Student: The binder covers a mostly helical, largely nonpolar surface on a STAS domain-containing protein from Desulfobacterales.

The target sequence is: MAKARKNPSKKVIKPGQEIISSRADNLRKALYKTSEEGVKDLFLDFAEVKTVDPVGLAVIIAAHNTLKNAGGKLTLINVSDEFFNLFRTMQLDRHVELQQIAKTPSR

The starting binder, a nanobody, is: QVQLVETGGGLVQPGGSLRLSCTASGFISSNDPVTWYRQAPGKQRELVAVIVLGIGLINYTDSVRGRFTISRDNTKNMVYLQMNSLKPEDTAVYYCNVNLGISWGQGTQVTVSS

How do the two meet?

Tutor: Numbering sequentially along each chain, without an antibody scheme, the patch centres on the target helix from Pro54 to Thr66, with Arg28 and His95 nearby. All three of the binder's CDR loops reach it, as does its framework residue Leu47. Every structure and outcome here is a computed prediction, not a measurement. Each variant is compared with the current lead, initially the starting design.

Student: Suppose we edit binder proline 33 to phenylalanine. This CDR1 proline rests on target Ala58, Ile61 and Ala62. What happens to binding?

Tutor: Predicted binding decreases. The variant has no reliable bound arrangement, so its contacts are unknown. A large ring probably lacks room so close to the helix.

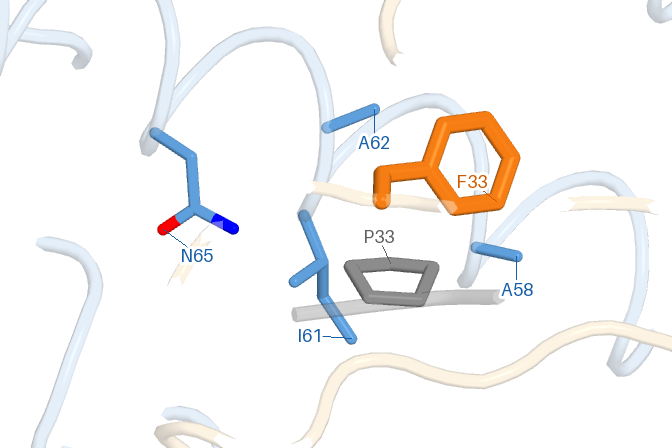
Proline 33 to phenylalanine near target Ala58, Ile61 and Ala62, with the old side chain gray, the new one orange and target residues blue. Here and below, any dashes link polar atoms that lie close in one sampled model; the text goes by what most predictions agree on, which may be fewer bonds.

Student: In CDR3, Leu100 lies against target Arg28, Val59 and Ala62. What if we go with leucine 100 to glycine?

Tutor: Binding is expected to get weaker, and the binder's placement becomes uncertain. Glycine removes the side chain and loosens the backbone, which may cost the loop a hydrophobic anchor.

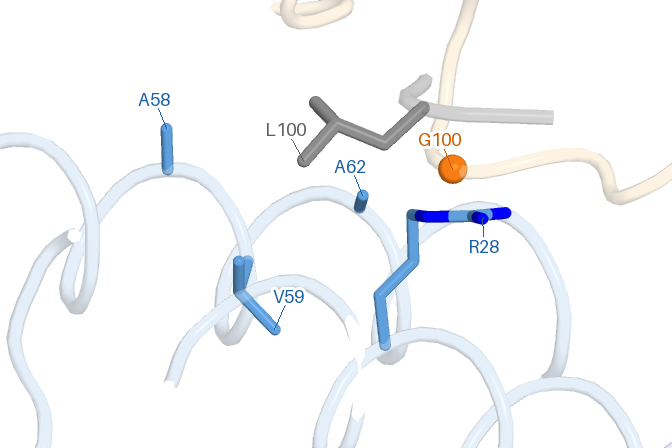
Leucine 100 to glycine, beside target Arg28, Val59 and Ala62.

Student: Its neighbour Asn99 touches target Ala62 and hydrogen-bonds to Asn65. Is the asparagine 99 to phenylalanine variant going to bind worse?

Tutor: Yes, worse in the prediction, with no trustworthy complex. Phenylalanine is bulkier and its side chain cannot replace the amide's hydrogen bond; either could be responsible.

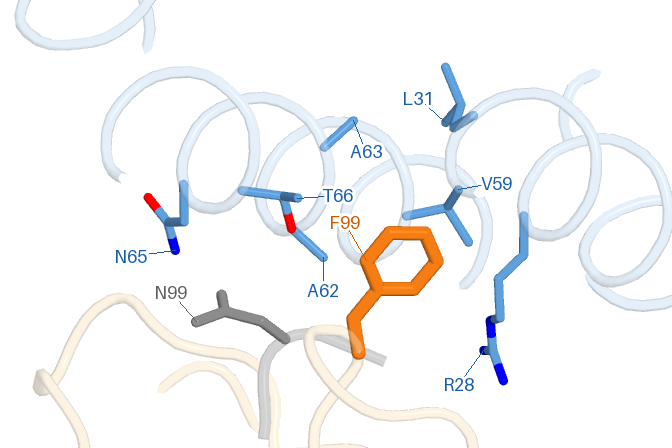
Asparagine 99 to phenylalanine, with target Ala62, Asn65 and Thr66.

Student: Asp32 in CDR1 also hydrogen-bonds to target Asn65. Sort aspartate 32 to threonine into a bin: stronger binder, weaker binder, or no change.

Tutor: A stronger predicted binder, and it becomes the current lead. Thr32 only grazes Asn65, but binder Asn99 gains hydrogen bonds to target Thr66 and the Ala62 backbone, while binder Leu100 reaches target Ala58. The benefit seems indirect, perhaps from CDR3 settling closer to the helix.

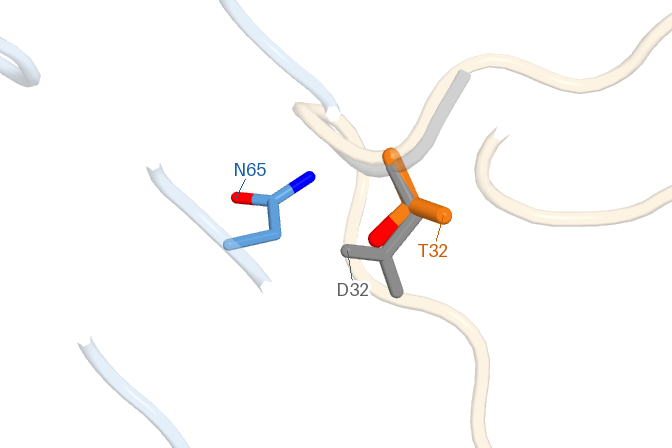
Aspartate 32 to threonine, next to target Asn65.

Student: Asn31 in CDR1 leans on target His95, and its backbone hydrogen-bonds to Asn65. Up, down, or flat: how does asparagine 31 to isoleucine affect binding?

Tutor: Up, by a large predicted margin, so Ile31 joins Thr32 in the current lead. It keeps both contacts and adds packing against target Ile61. Covering that nonpolar side chain apparently outweighs the loss of backbone hydrogen bonds from binder Leu100 and Gly101 to target Arg28.

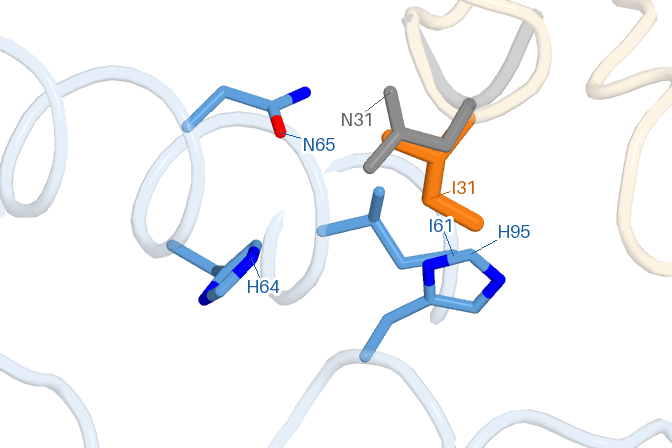
Asparagine 31 to isoleucine, among target Ile61, Asn65 and His95.

Student: The binder's Leu57, in CDR2, sits on target Pro54. Say we introduce leucine 57 to arginine. What happens?

Tutor: Computed binding decreases sharply, and no dependable docking emerges. A likely reason is that arginine brings a charge, which prefers to stay in water, to a nonpolar spot.

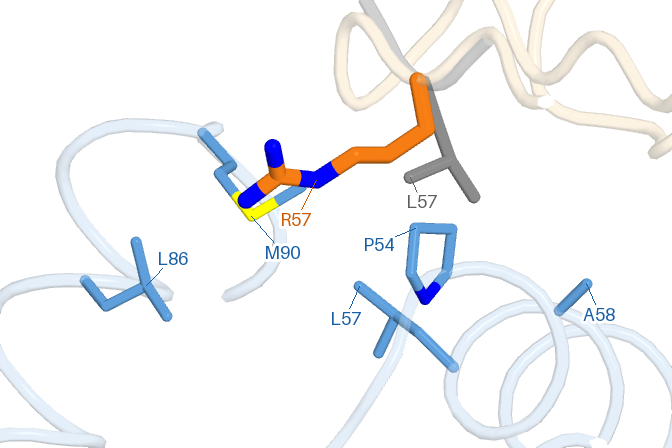
Leucine 57 to arginine, laid onto the earlier design's pose near target Pro54, Leu57 and Met90.

Student: Val50 in CDR2 just brushes target Ala58. What happens with valine 50 to proline?

Tutor: Modelled binding gets weaker. Pro50 makes no consistent contact with the target. So small a lost contact explains little; proline, which lacks a backbone hydrogen-bond donor, may disturb the strand supporting the loop.

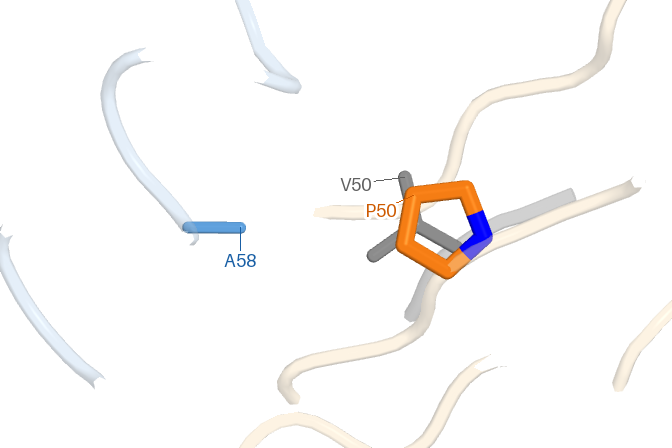
Valine 50 to proline, opposite target Ala58.

Student: Binder Ile31 contacts target Ile61 and His95, with its backbone bonded to Asn65. Will isoleucine 31 to glutamine bind worse?

Tutor: Yes, it is predicted to be far worse. Gln31 touches His95 and hydrogen-bonds to it, but loses Ile61 and Asn65. Binder Ile55 also comes away from target Ile61 and Met90. Although Leu100 regains its backbone bond to target Arg28, the new polar contacts seem a poor trade for that packing.

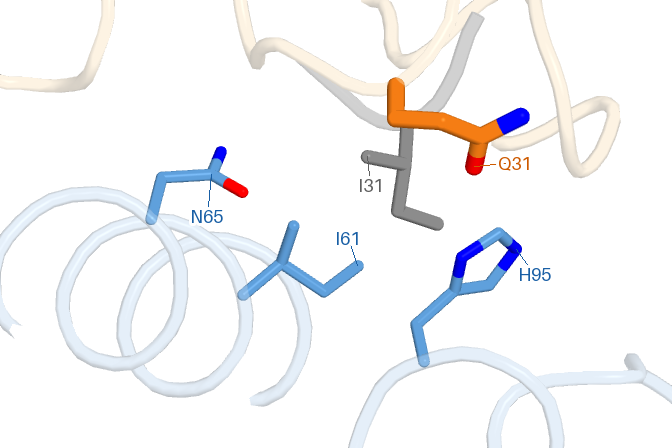
Isoleucine 31 to glutamine, with target Ile61, Asn65 and His95.

Student: Starting from those same Ile31 contacts, which bin takes isoleucine 31 to tyrosine: stronger, weaker, or no change?

Tutor: A much weaker predicted binder. Tyr31 retains target His95 and the backbone bond to Asn65, but not Ile61. A flat ring apparently cannot fit where the branched side chain does, so extra size is no substitute for shape.

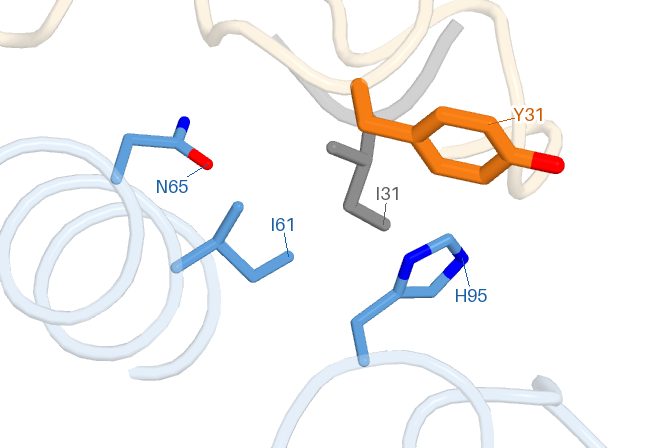
Isoleucine 31 to tyrosine, beside target Ile61, Asn65 and His95.

Student: Val52 in CDR2 makes only glancing contact with target Ile61. Up, down, or flat for valine 52 to phenylalanine?

Tutor: Far down in the prediction, with no convincing bound position. A light contact need not mean spare room, and the ring may crowd the helix.

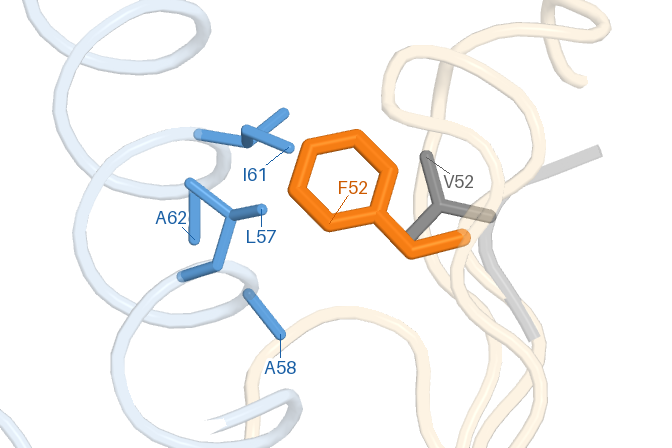
Valine 52 to phenylalanine, laid onto the earlier design's pose by target Leu57, Ala58 and Ile61.

Student: Binder Pro33 still rests on target Ala58, Ile61 and Ala62. If we introduce proline 33 to arginine, what happens?

Tutor: Expected binding decreases greatly, and the complex cannot be modelled with confidence. A long, charged side chain probably suits neither the tight space nor its nonpolar lining.

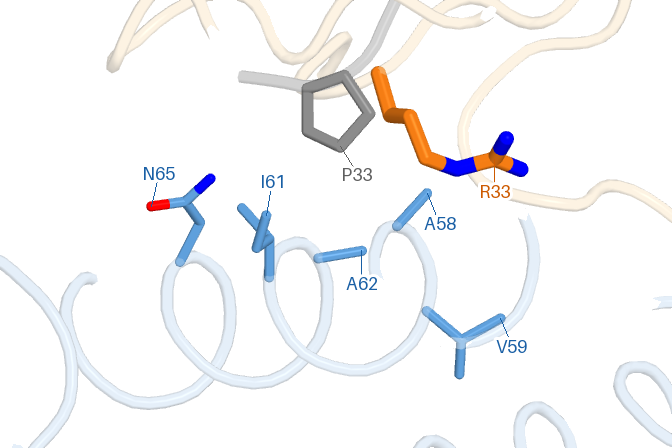
Proline 33 to arginine, near target Ala58, Ile61 and Ala62.

Student: What if we go with isoleucine 31 to glycine, removing the side chain that meets target Ile61 and His95?

Tutor: Predicted binding gets much weaker. Gly31 merely skims Ile61, Asn65 and His95, and binder Ile55 loses target Ile61 too. The binder's Leu57 picks up the target's Leu57, but that apparently cannot make up for leaving Ile61 less covered.

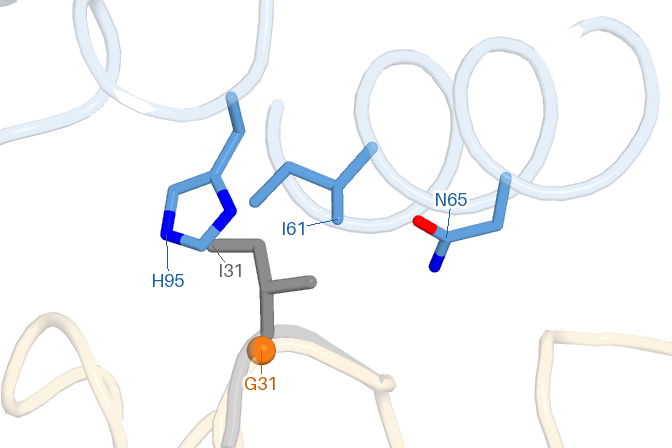
Isoleucine 31 to glycine, facing target Ile61, Asn65 and His95.

Student: Asn59 in CDR2 lies against target Pro54. Is asparagine 59 to leucine going to bind worse?

Tutor: Yes, worse as computed. Leu59 keeps Pro54 and adds target Val55, so the contacts don't explain the result. An extra hydrophobic contact is no guarantee of a better design.

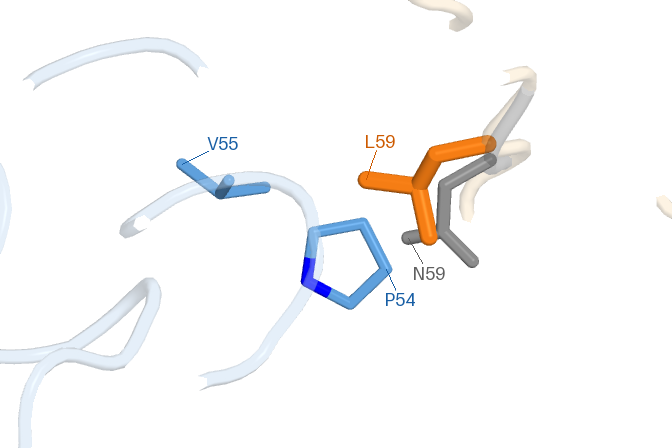
Asparagine 59 to leucine, alongside target Pro54 and Val55.

Student: Binder Leu100 now covers target Ala58, Val59 and Ala62. Sort leucine 100 to phenylalanine: stronger, weaker, or no change?

Tutor: Stronger, by prediction, and the current lead now carries Phe100 with Ile31 and Thr32. The ring keeps those contacts and extends to target Arg28, while binder Leu57 gains target Leu57. A broad aromatic face plausibly spans the helix's small side chains and the arginine better than leucine does.

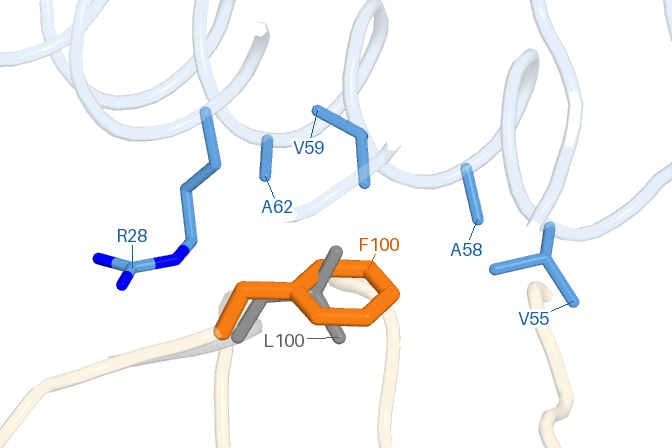
Leucine 100 to phenylalanine, with target Arg28, Ala58, Val59 and Ala62.

Student: In this lead, Ile31 still meets target Ile61, His95 and Asn65. Up, down, or flat for the reversal, isoleucine 31 to asparagine?

Tutor: Down in predicted binding. Asn31 keeps the backbone bond to Asn65 and hydrogen-bonds to His95, but gives up Ile61. Binder Ile55 loses target Met90, though binder Ile102 gains target Tyr32. This again suggests that nonpolar packing here is worth more than a hydrogen bond to the histidine.

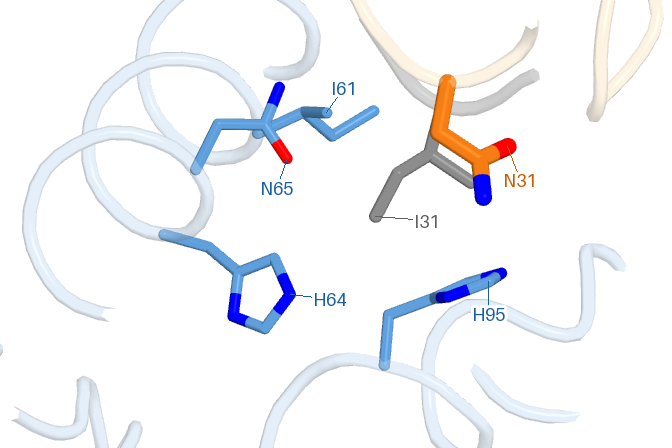
Isoleucine 31 to asparagine, among target Ile61, Asn65 and His95.

Student: Suppose we introduce phenylalanine 100 to methionine, replacing the ring on target Arg28, Ala58, Val59 and Ala62. What happens?

Tutor: Modelled binding decreases steeply. Met100 keeps Ala58 and Val59, and its backbone hydrogen-bonds to Arg28, but the packing against Arg28 and Ala62 goes. Binder Asn99 also loses its Ala62 contacts and its bond to Asn65. A slim, flexible side chain may brace this stretch of CDR3 less well.

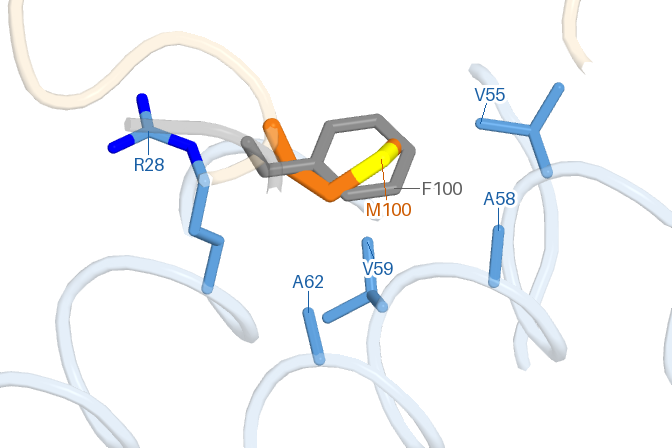
Phenylalanine 100 to methionine, beside target Arg28, Ala58, Val59 and Ala62.

Student: Binder Val52 now lightly touches target Ala58 and Ile61. What happens with valine 52 to tyrosine?

Tutor: Binding is predicted to get far weaker, and the binder's position is unresolved. Phenylalanine fares similarly here, which points to aromatic bulk, more than the hydroxyl, as the likely problem.

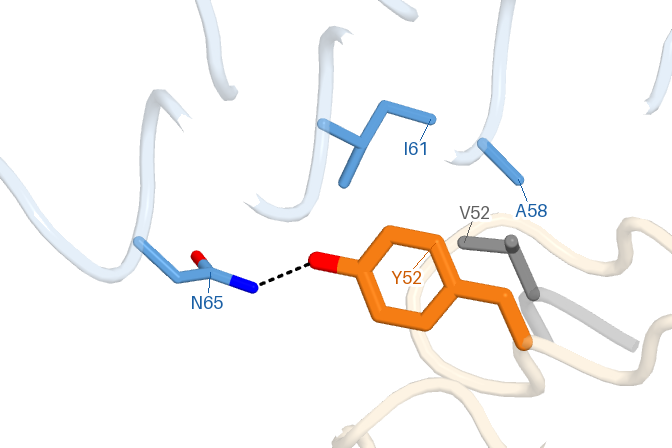
Valine 52 to tyrosine, near target Ala58, Ile61 and Asn65.

Student: Will proline 33 to methionine bind worse, at the binder's contact with target Ala58, Ile61 and Ala62?

Tutor: Yes, much worse in the prediction, with no reliable complex to inspect. Methionine is nonpolar and adaptable, so hydrophobicity alone seems insufficient. Proline's compactness or its rigid backbone may be what counts.

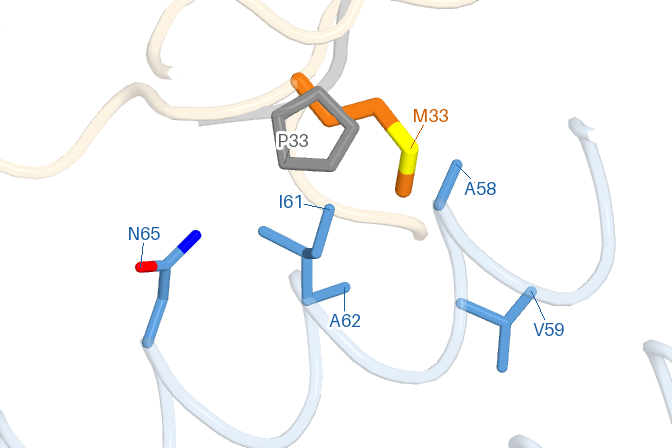
Proline 33 to methionine, laid onto the earlier design's pose by target Ala58, Ile61 and Ala62.

Student: For that same proline, on the same target residues, sort proline 33 to aspartate: stronger, weaker, or no change?

Tutor: A far weaker predicted binder, again without a credible placement. Aspartate is short, so bulk is probably not the whole story. It would put a charge against nonpolar groups, and like every replacement here it removes proline's constraint on the loop.

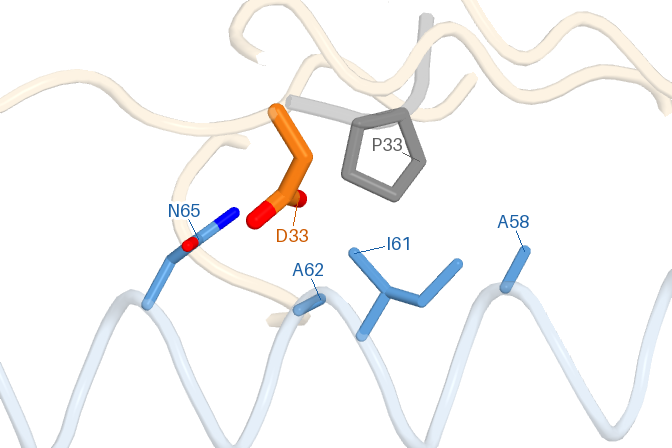
Proline 33 to aspartate, with target Ala58, Ile61 and Ala62.

Student: Which design comes out best overall?

Tutor: The one combining aspartate 32 to threonine, asparagine 31 to isoleucine and leucine 100 to phenylalanine. It is predicted to bind far better than the start, with a confidently modelled interface.

Its sequence is: QVQLVETGGGLVQPGGSLRLSCTASGFISSITPVTWYRQAPGKQRELVAVIVLGIGLINYTDSVRGRFTISRDNTKNMVYLQMNSLKPEDTAVYYCNVNFGISWGQGTQVTVSS

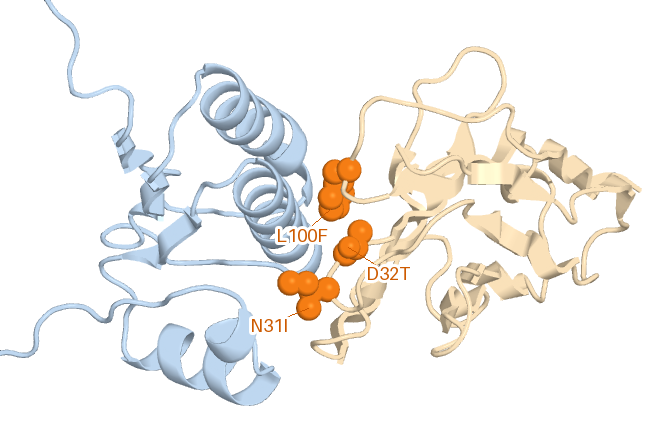
The whole final complex, with the target pale blue, the binder pale orange and side chains that differ from the start as orange spheres.

Student: So what does this target want from a binder?

Tutor: The predictions favor closely fitted nonpolar cover along its helix. At binder position 31 they favor branched isoleucine, reaching target Ile61 and His95. At 33 they favor compact proline against Ala58, Ile61 and Ala62, and at 100 a phenylalanine ring spanning Arg28, Ala58, Val59 and Ala62. Binder Ile55, Leu57 and Leu47 extend that cover to target Met90, Pro54 and Val55, respectively.

Polar groups belong where they have partners: binder Asn99 bonds to target Asn65, Thr66 and the Ala62 backbone, and the Ile31 backbone also bonds to Asn65. Threonine is favored over aspartate at binder position 32, and asparagine over leucine at 59.

The predictions argue against replacing binder Pro33, and against aromatic rings at 31, 52 or 99, arginine at 57, proline at 50, and glycine or methionine at 100. They also disfavor glycine or a polar amide at 31, which gives up the packing against target Ile61.